# Fitting a nanobody to a LIM domain

This site mixes a cysteine-rich loop, aromatic rings and basic side chains. A binder must cover the greasy patches while replacing the hydrogen bonds that polar groups lose when water is displaced. The target is a LIM zinc-binding domain-containing protein from Meloidogyne, possibly just one domain of it.

Target: MFPPPAKKTFCSICNNEVDTFDQKVALERHVVHKECFRCGICDVQLNQGSCSFDHILYRHYGPMWFCPAHKMLGSGEKFELLKAKYGEPKGLKQ

Starting nanobody: QVQLQESGGGLVQPGGSLTLSCAASGYTEDIYNVGWFRQAPGKENEGVAAINWNIDRTTYADSVKGRFTISRDNAKDTVYLRMNSLKPEDTAIYYCASRLFYDEDDPNILYWGQGTQVTVSS

Computed backbone of the complex, before any changes:
Amino acid sequence: MFPPPAKKTFCSICNNEVDTFDQKVALERHVVHKECFRCGICDVQLNQGSCSFDHILYRHYGPMWFCPAHKMLGSGEKFELLKAKYGEPKGLKQ
Amino acid sequence: QVQLQESGGGLVQPGGSLTLSCAASGYTEDIYNVGWFRQAPGKENEGVAAINWNIDRTTYADSVKGRFTISRDNAKDTVYLRMNSLKPEDTAIYYCASRLFYDEDDPNILYWGQGTQVTVSS
């Protein structure tokens, strides 16, 4: 019997396995497939060097990155666009 | 700690439909993603569908796209998988799993439910 496989990595967005040969991005303590690495607002494909992460929005939406067009917006502006797209997010437990 | 409990599995004819439920309890505010996985006999786990816990952003495996729909009910802390046009190859134990925010959130750590059997057979 071959020994058990090494630890599996699962994409934070789609939950599918990230194989050692898959193109992937590791940012903000999350691993995602390159193809899942898309702007939260407009869904364009992202590049690691030209995107942003908004720590204020993280607790509302989980891991989410923004393209060059949308990274220039303040957190409030991004929030309003996301609300228009997805509706009011589920609140945090206090 | 988050607890997940699946339900809704069973025996169904090819072409039939089932809806699975994944009820979450405990520190559900710590969840950012819930996914459905399945494991057929002799095969590895595979991801089926995923949904952002706080919004309706969804993904699907190619093998189920167009047939399965994942959704959530905010009021009940419950995620659903509606499975239509079921095929024998969909036979598996289906698990829901959650991912959490914060330093508990190693990207490889999934918090699993107990599983529910789906059998598609004549």

Every structure here is computed, and every verdict on binding comes from a predicted interface score rather than an experiment. Numbering is sequential along each chain and follows no antibody scheme. Each mutant is built from and compared with the template, the best design so far. Substitutions are always in the binder.

## E29->D + Y32->L + F101->Q

Q: In CDR1, E29 lies against target L92 and K93, while Y32 hydrogen-bonds to S12 and H30 and covers G62 and P63. In CDR3, F101 rests on target Y58, R59 and G62. What follows from shortening the acid and removing both rings?

A: The modelled interface deteriorates sharply, with no reliable pose. Lost aromatic packing and the missing tyrosine hydroxyl are plausible causes.

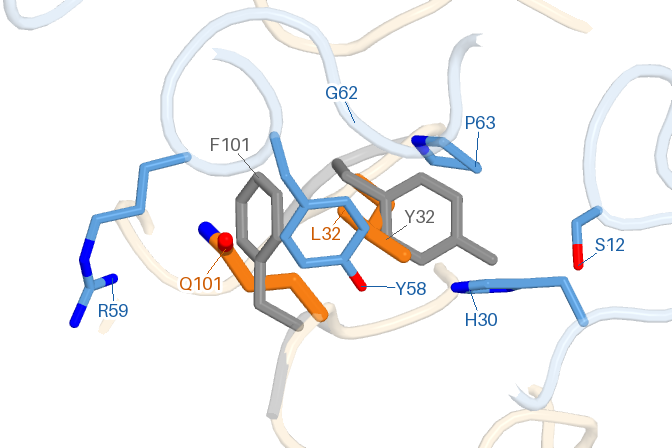
Y32->L and F101->Q near target S12, H30 and Y58, with old side chains gray, new ones orange and target residues blue. Here and below, any dashes link polar atoms that lie close in one sampled model; some don't hold up in repeat predictions, and the text doesn't count them.

## R99->Q + F101->L

Q: In CDR3, R99 hydrogen-bonds to target N15 and the backbone of F10 and C11, and lies against S12. F101 covers target Y58, R59 and G62. How do smaller, uncharged residues fare?

A: The predicted effect is positive, and this mutant becomes the template. Q99 keeps the bonds to F10 and N15, and L101 still meets Y58 and G62. Binder N33 switches from target N15 to the S12 backbone, while binder G35 gains a backbone bond to N15. The slimmer pair may let CDR1 settle closer.

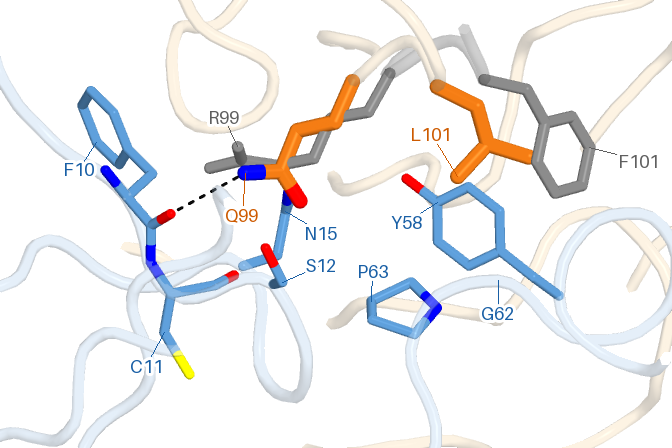
R99->Q and F101->L beside target F10, C11, N15 and Y58.

## I55->N + Y102->L + D105->N

Q: I55 in CDR2 nestles among target Y61, Y86 and P89. In CDR3, Y102 leans on target Y58 and D105 grazes R29. What do two amides and a leucine do here?

A: This mutant is far inferior by the score and cannot be placed with confidence. A polar amide probably suits the hydrophobic patch around position 55 poorly.

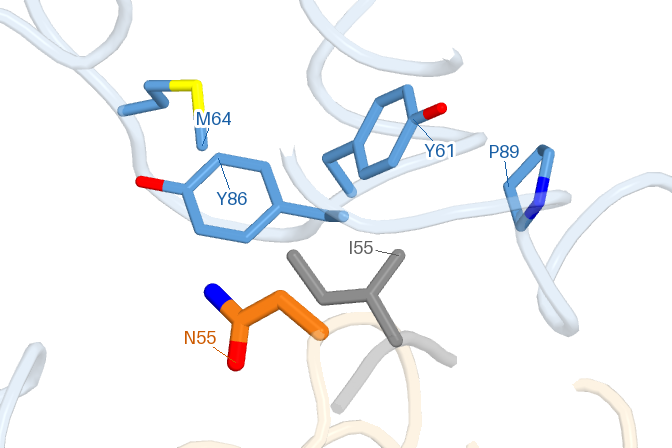
I55->N among target Y61, M64, Y86 and P89.

## I55->P + L110->I

Q: I55 contacts target Y61, Y86 and P89, and L110 in CDR3 rests on target F10. What if both stay nonpolar but change shape?

A: The predicted effect is strongly negative, leaving no dependable pose. Proline constrains the backbone and isoleucine branches nearer to it than leucine, so either could spoil the fit.

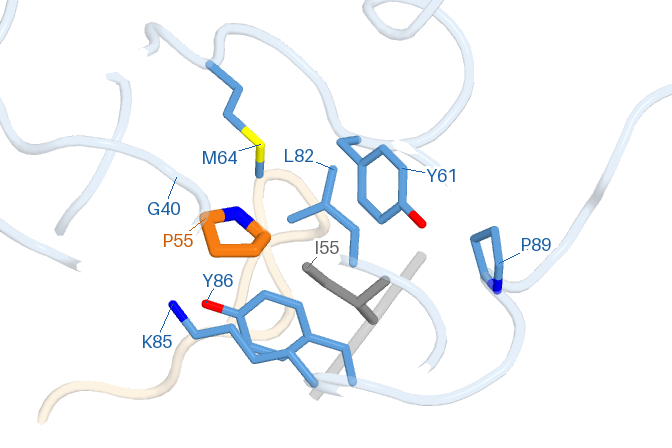
I55->P overlaid on the template's pose, near target Y61, Y86 and P89.

## A50->E + I55->M + N108->F

Q: A50 in CDR2 touches target N15, and I55 sits by Y61 and Y86. N108 in CDR3 hydrogen-bonds to target S12 and the backbone of F10 and V31, and contacts T9 and H30. How are longer or bulkier replacements received?

A: The modelled interface deteriorates greatly and the pose becomes uncertain. Phenylalanine cannot make the amide's hydrogen bonds, and glutamate may bury a charge near N15.

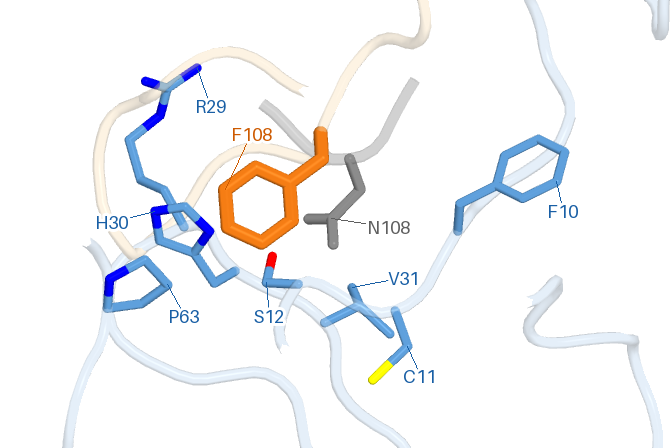
N108->F overlaid on the template's pose, near target F10, S12, H30 and V31.

## V34->Y + I55->V + D103->P

Q: V34 in CDR1 brushes target N15, I55 meets Y61, Y86 and P89, and D103 in CDR3 makes a backbone bond to target R29. What does this combination change?

A: By the score it is much inferior. Y34 makes a backbone bond to N15, but V55 no longer reaches P89 and P103 only skims R29. Binder N33, G35 and N52 lose their bonds to target S12, N15 and Y61, suggesting that the disturbance spreads.

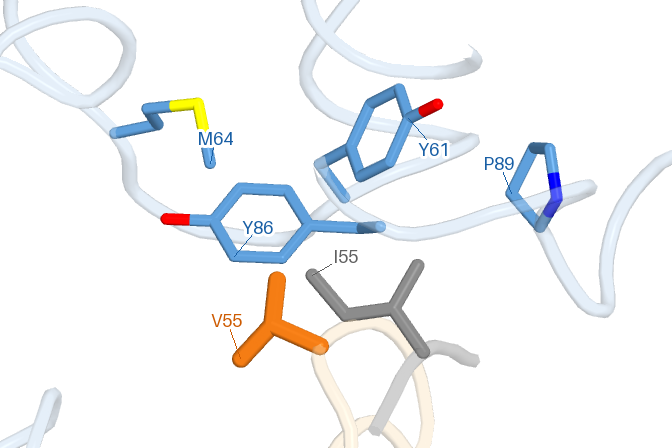
I55->V beside target Y61, Y86 and P89.

## N33->F + N108->G + I109->F

Q: N33 bonds to the target S12 backbone, N108 to F10, S12 and V31, and I109 in CDR3 just reaches target K8. What comes of two rings and a glycine?

A: A large negative effect is predicted, without a credible pose. Removing both amides probably leaves the target loop around S12 short of partners.

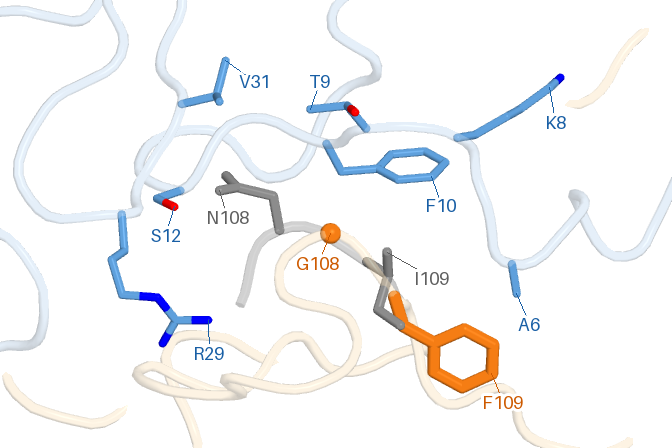
N108->G and I109->F overlaid on the template's pose, near target K8, F10, S12 and V31.

## N33->D + Y102->N + D103->N

Q: N33 bonds to the target S12 backbone, Y102 touches Y58, and D103 has a backbone bond to R29. What happens when the acid moves to CDR1 and the ring becomes an amide?

A: The modelled interface deteriorates markedly, and no pose is trustworthy. Aspartate resembles asparagine but cannot donate a side-chain hydrogen bond, which may matter beside S12.

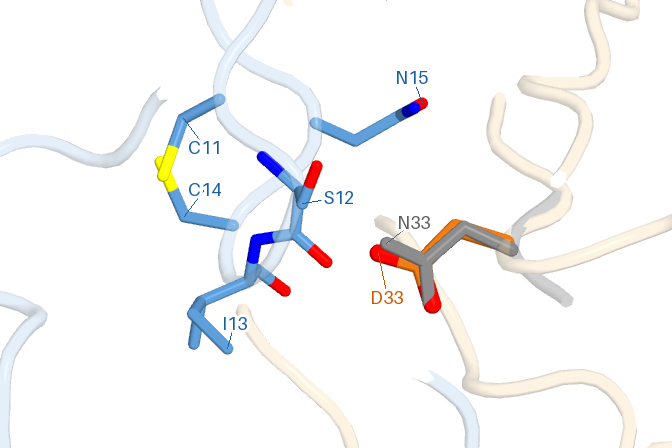
N33->D overlaid on the template's pose, beside target S12, C14 and N15.

## W53->D + N108->L

Q: W53 in CDR2 lies along target K90, and N108 bonds to F10, S12 and V31. How does an acid by the lysine work with a leucine by the loop?

A: The mutant proves far inferior by the score, with no settled placement. Leucine roughly matches asparagine in size but lacks its polar groups, and aspartate gives up tryptophan's broad surface. Either loss could be responsible.

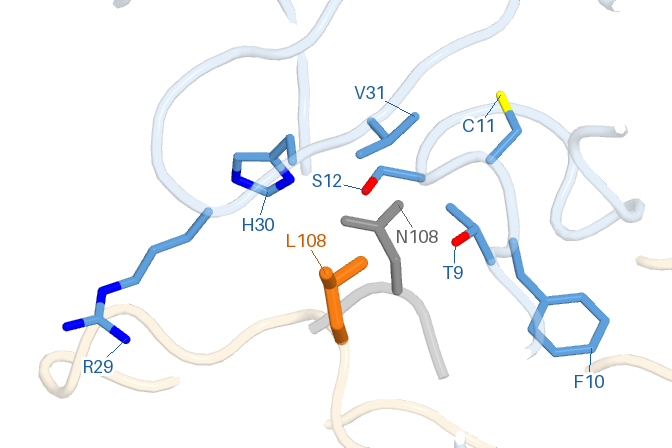
N108->L near target T9, F10, S12 and V31.

## N54->S + Y102->S + D105->N

Q: N54 in CDR2 touches target H60 and bonds to the backbone of H60 and K90. Y102 rests on target Y58, and D105 skims R29. What do two serines and a neutral amide bring?

A: The modelled interface improves, making this the new template. S54 keeps both bonds, S102 hydrogen-bonds to target R29 and Y58, and N105 remains peripheral. Binder D30 gains a salt bridge to target K93, N74 a bond to K90, and Q99 a bond to C11, although a few CDR3 contacts disappear. Small side chains may allow a closer approach.

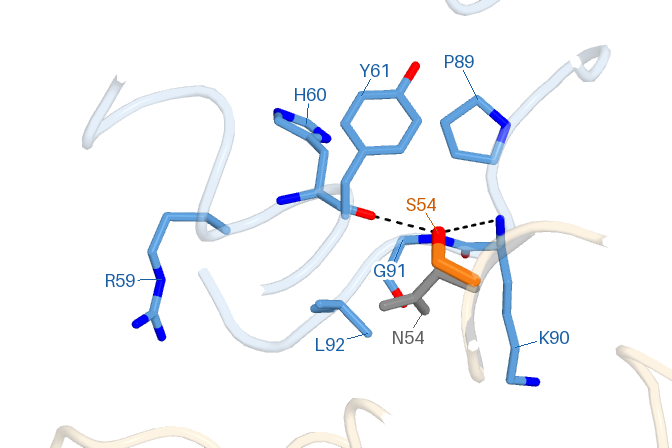
N54->S beside target H60, Y61 and K90.

## N52->D + S102->N + N108->K

Q: N52 in CDR2 bonds to the target Y61 backbone, S102 to R29 and Y58, and N108 to F10, S12 and V31. What if all three stay polar but change charge or size?

A: The predicted effect is heavily negative, and the pose is unresolved. Polarity alone seems insufficient: D52 lacks a side-chain donor, and K108 is long and positive near a basic surface.

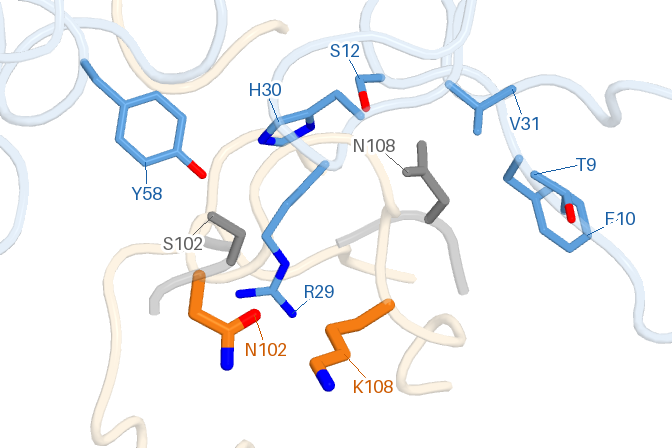
N108->K and S102->N overlaid on the template's pose, near target F10, S12, R29 and Y58.

## Y32->F + S54->R + R57->H

Q: Y32 bonds to target S12 and covers H30 and P63. S54 bonds to target H60 and K90, and R57 in CDR2 lies against I13 and Y86. What results from dropping both hydroxyls and moving the arginine?

A: The modelled interface deteriorates steeply, with no convincing pose. F32 cannot supply the hydroxyl bond, and R54 may crowd or repel target K90.

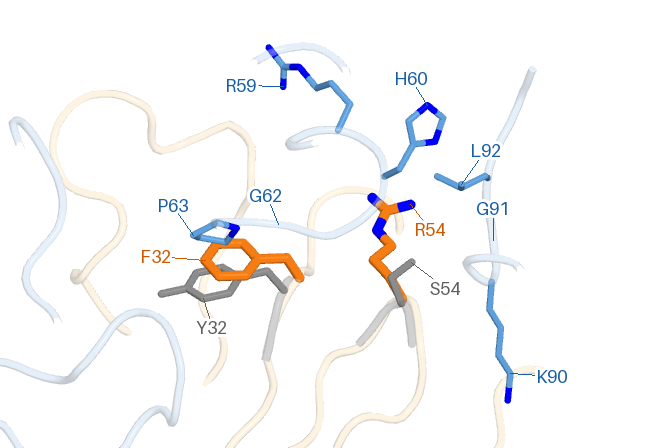
S54->R and Y32->F near target H60, P63 and K90.

## S54->N + S102->Y

Q: S54 bonds to target H60 and K90, and S102 to R29 and Y58. What happens when the original residues return while N105 stays?

A: This mutant is inferior by the score. N54 keeps its bonds and adds packing on both partners, while Y102 covers R29, H30 and Y58 but retains only a backbone bond to Y58. Binder D30 loses target K93, I55 loses P89, and N74 loses its bond to K90. The serines therefore appear useful as a pair, though their individual shares remain unknown.

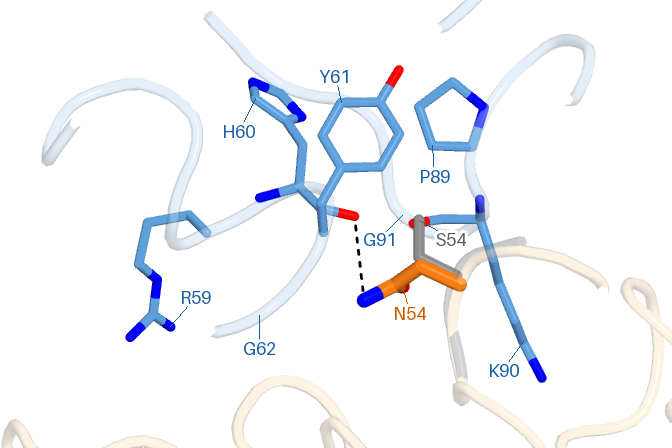
S54->N beside target H60, Y61 and K90.

## E29->L + N33->V

Q: E29 touches target K93, and N33 bonds to the S12 backbone. How does a more hydrophobic CDR1 perform?

A: The prediction is strongly negative and offers no secure pose. Valine has no side-chain group to bond with S12, and leucine removes an acid beside a lysine, so both may contribute.

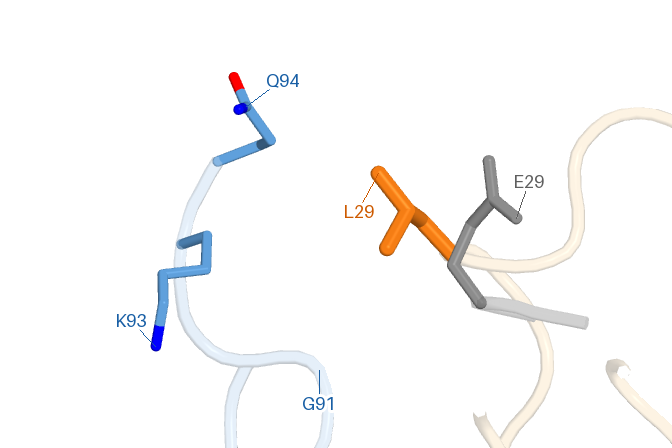
E29->L near target G91, K93 and Q94.

## I31->N + D106->G + P107->I

Q: I31 in CDR1 has no lasting target contact. In CDR3, D106 forms a salt bridge with target K7, and P107 rests on H30. What follows when all three change?

A: Here the modelled interface deteriorates severely, and placement is unreliable. The acid needed for the salt bridge is gone, and adding glycine while removing proline probably loosens CDR3.

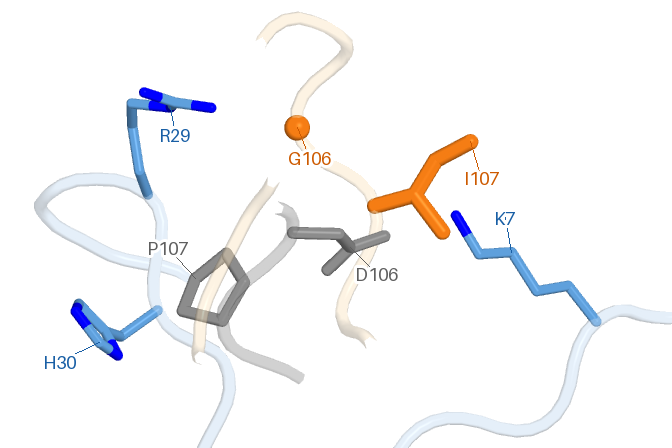
P107->I and D106->G overlaid on the template's pose, near target K7, R29 and H30.

## N108->E + I109->V

Q: N108 bonds to target F10, S12 and V31, while I109 brushes K7, K8 and F10. What do an acid and a smaller neighbor do near these lysines?

A: The score rates this mutant far inferior, with no confident binding geometry. Glutamate is longer than asparagine and lacks its side-chain donor, making it the likelier cause.

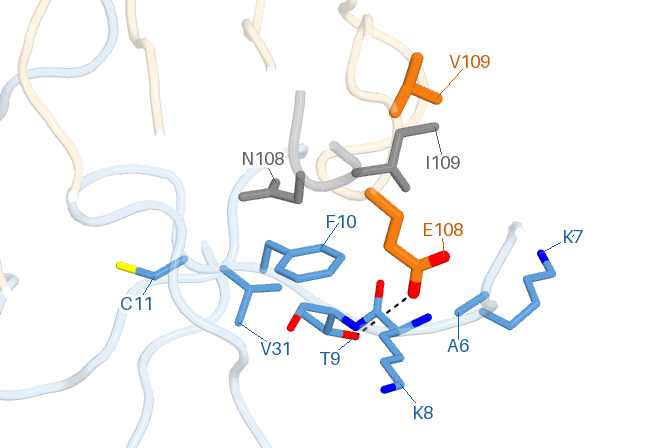
N108->E and I109->V near target K7, K8, F10 and V31.

## What this target wants

The best design carries N54->S + R99->Q + F101->L + Y102->S + D105->N. It is far superior to the start by the score, and its predicted interface is moderately confident.

Final nanobody: QVQLQESGGGLVQPGGSLTLSCAASGYTEDIYNVGWFRQAPGKENEGVAAINWSIDRTTYADSVKGRFTISRDNAKDTVYLRMNSLKPEDTAIYYCASQLLSDENDPNILYWGQGTQVTVSS

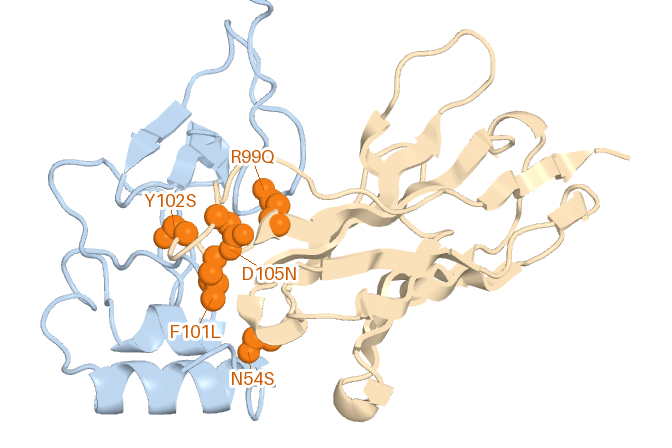
The final complex, with the target pale blue, the binder pale orange and side chains that differ from the start as orange spheres.

The predictions favor neutral amides facing the target's loops: binder N33 at S12, N52 at Y61, Q99 at F10, C11 and N15, and N108 at F10, S12 and V31. They also favor small serines at binder positions 54 and 102.

Packing comes from binder Y32 on target H30 and P63, with its hydroxyl available to S12, and from I55 on Y61, Y86 and P89. Binder W53 covers target K90, L101 meets Y58, and F37 and L110 meet F10. Around the edge, binder acids D30, D77, D103 and D106 pair with target K93, K90, R59 and K7, respectively.

Every mutant that replaces Y32, N33, I55 or N108 fares much worse, though each carries other substitutions that may share the blame. The predictions favor keeping these four, and avoiding charged or greasy replacements for the amides and added bulk at 54 and 102.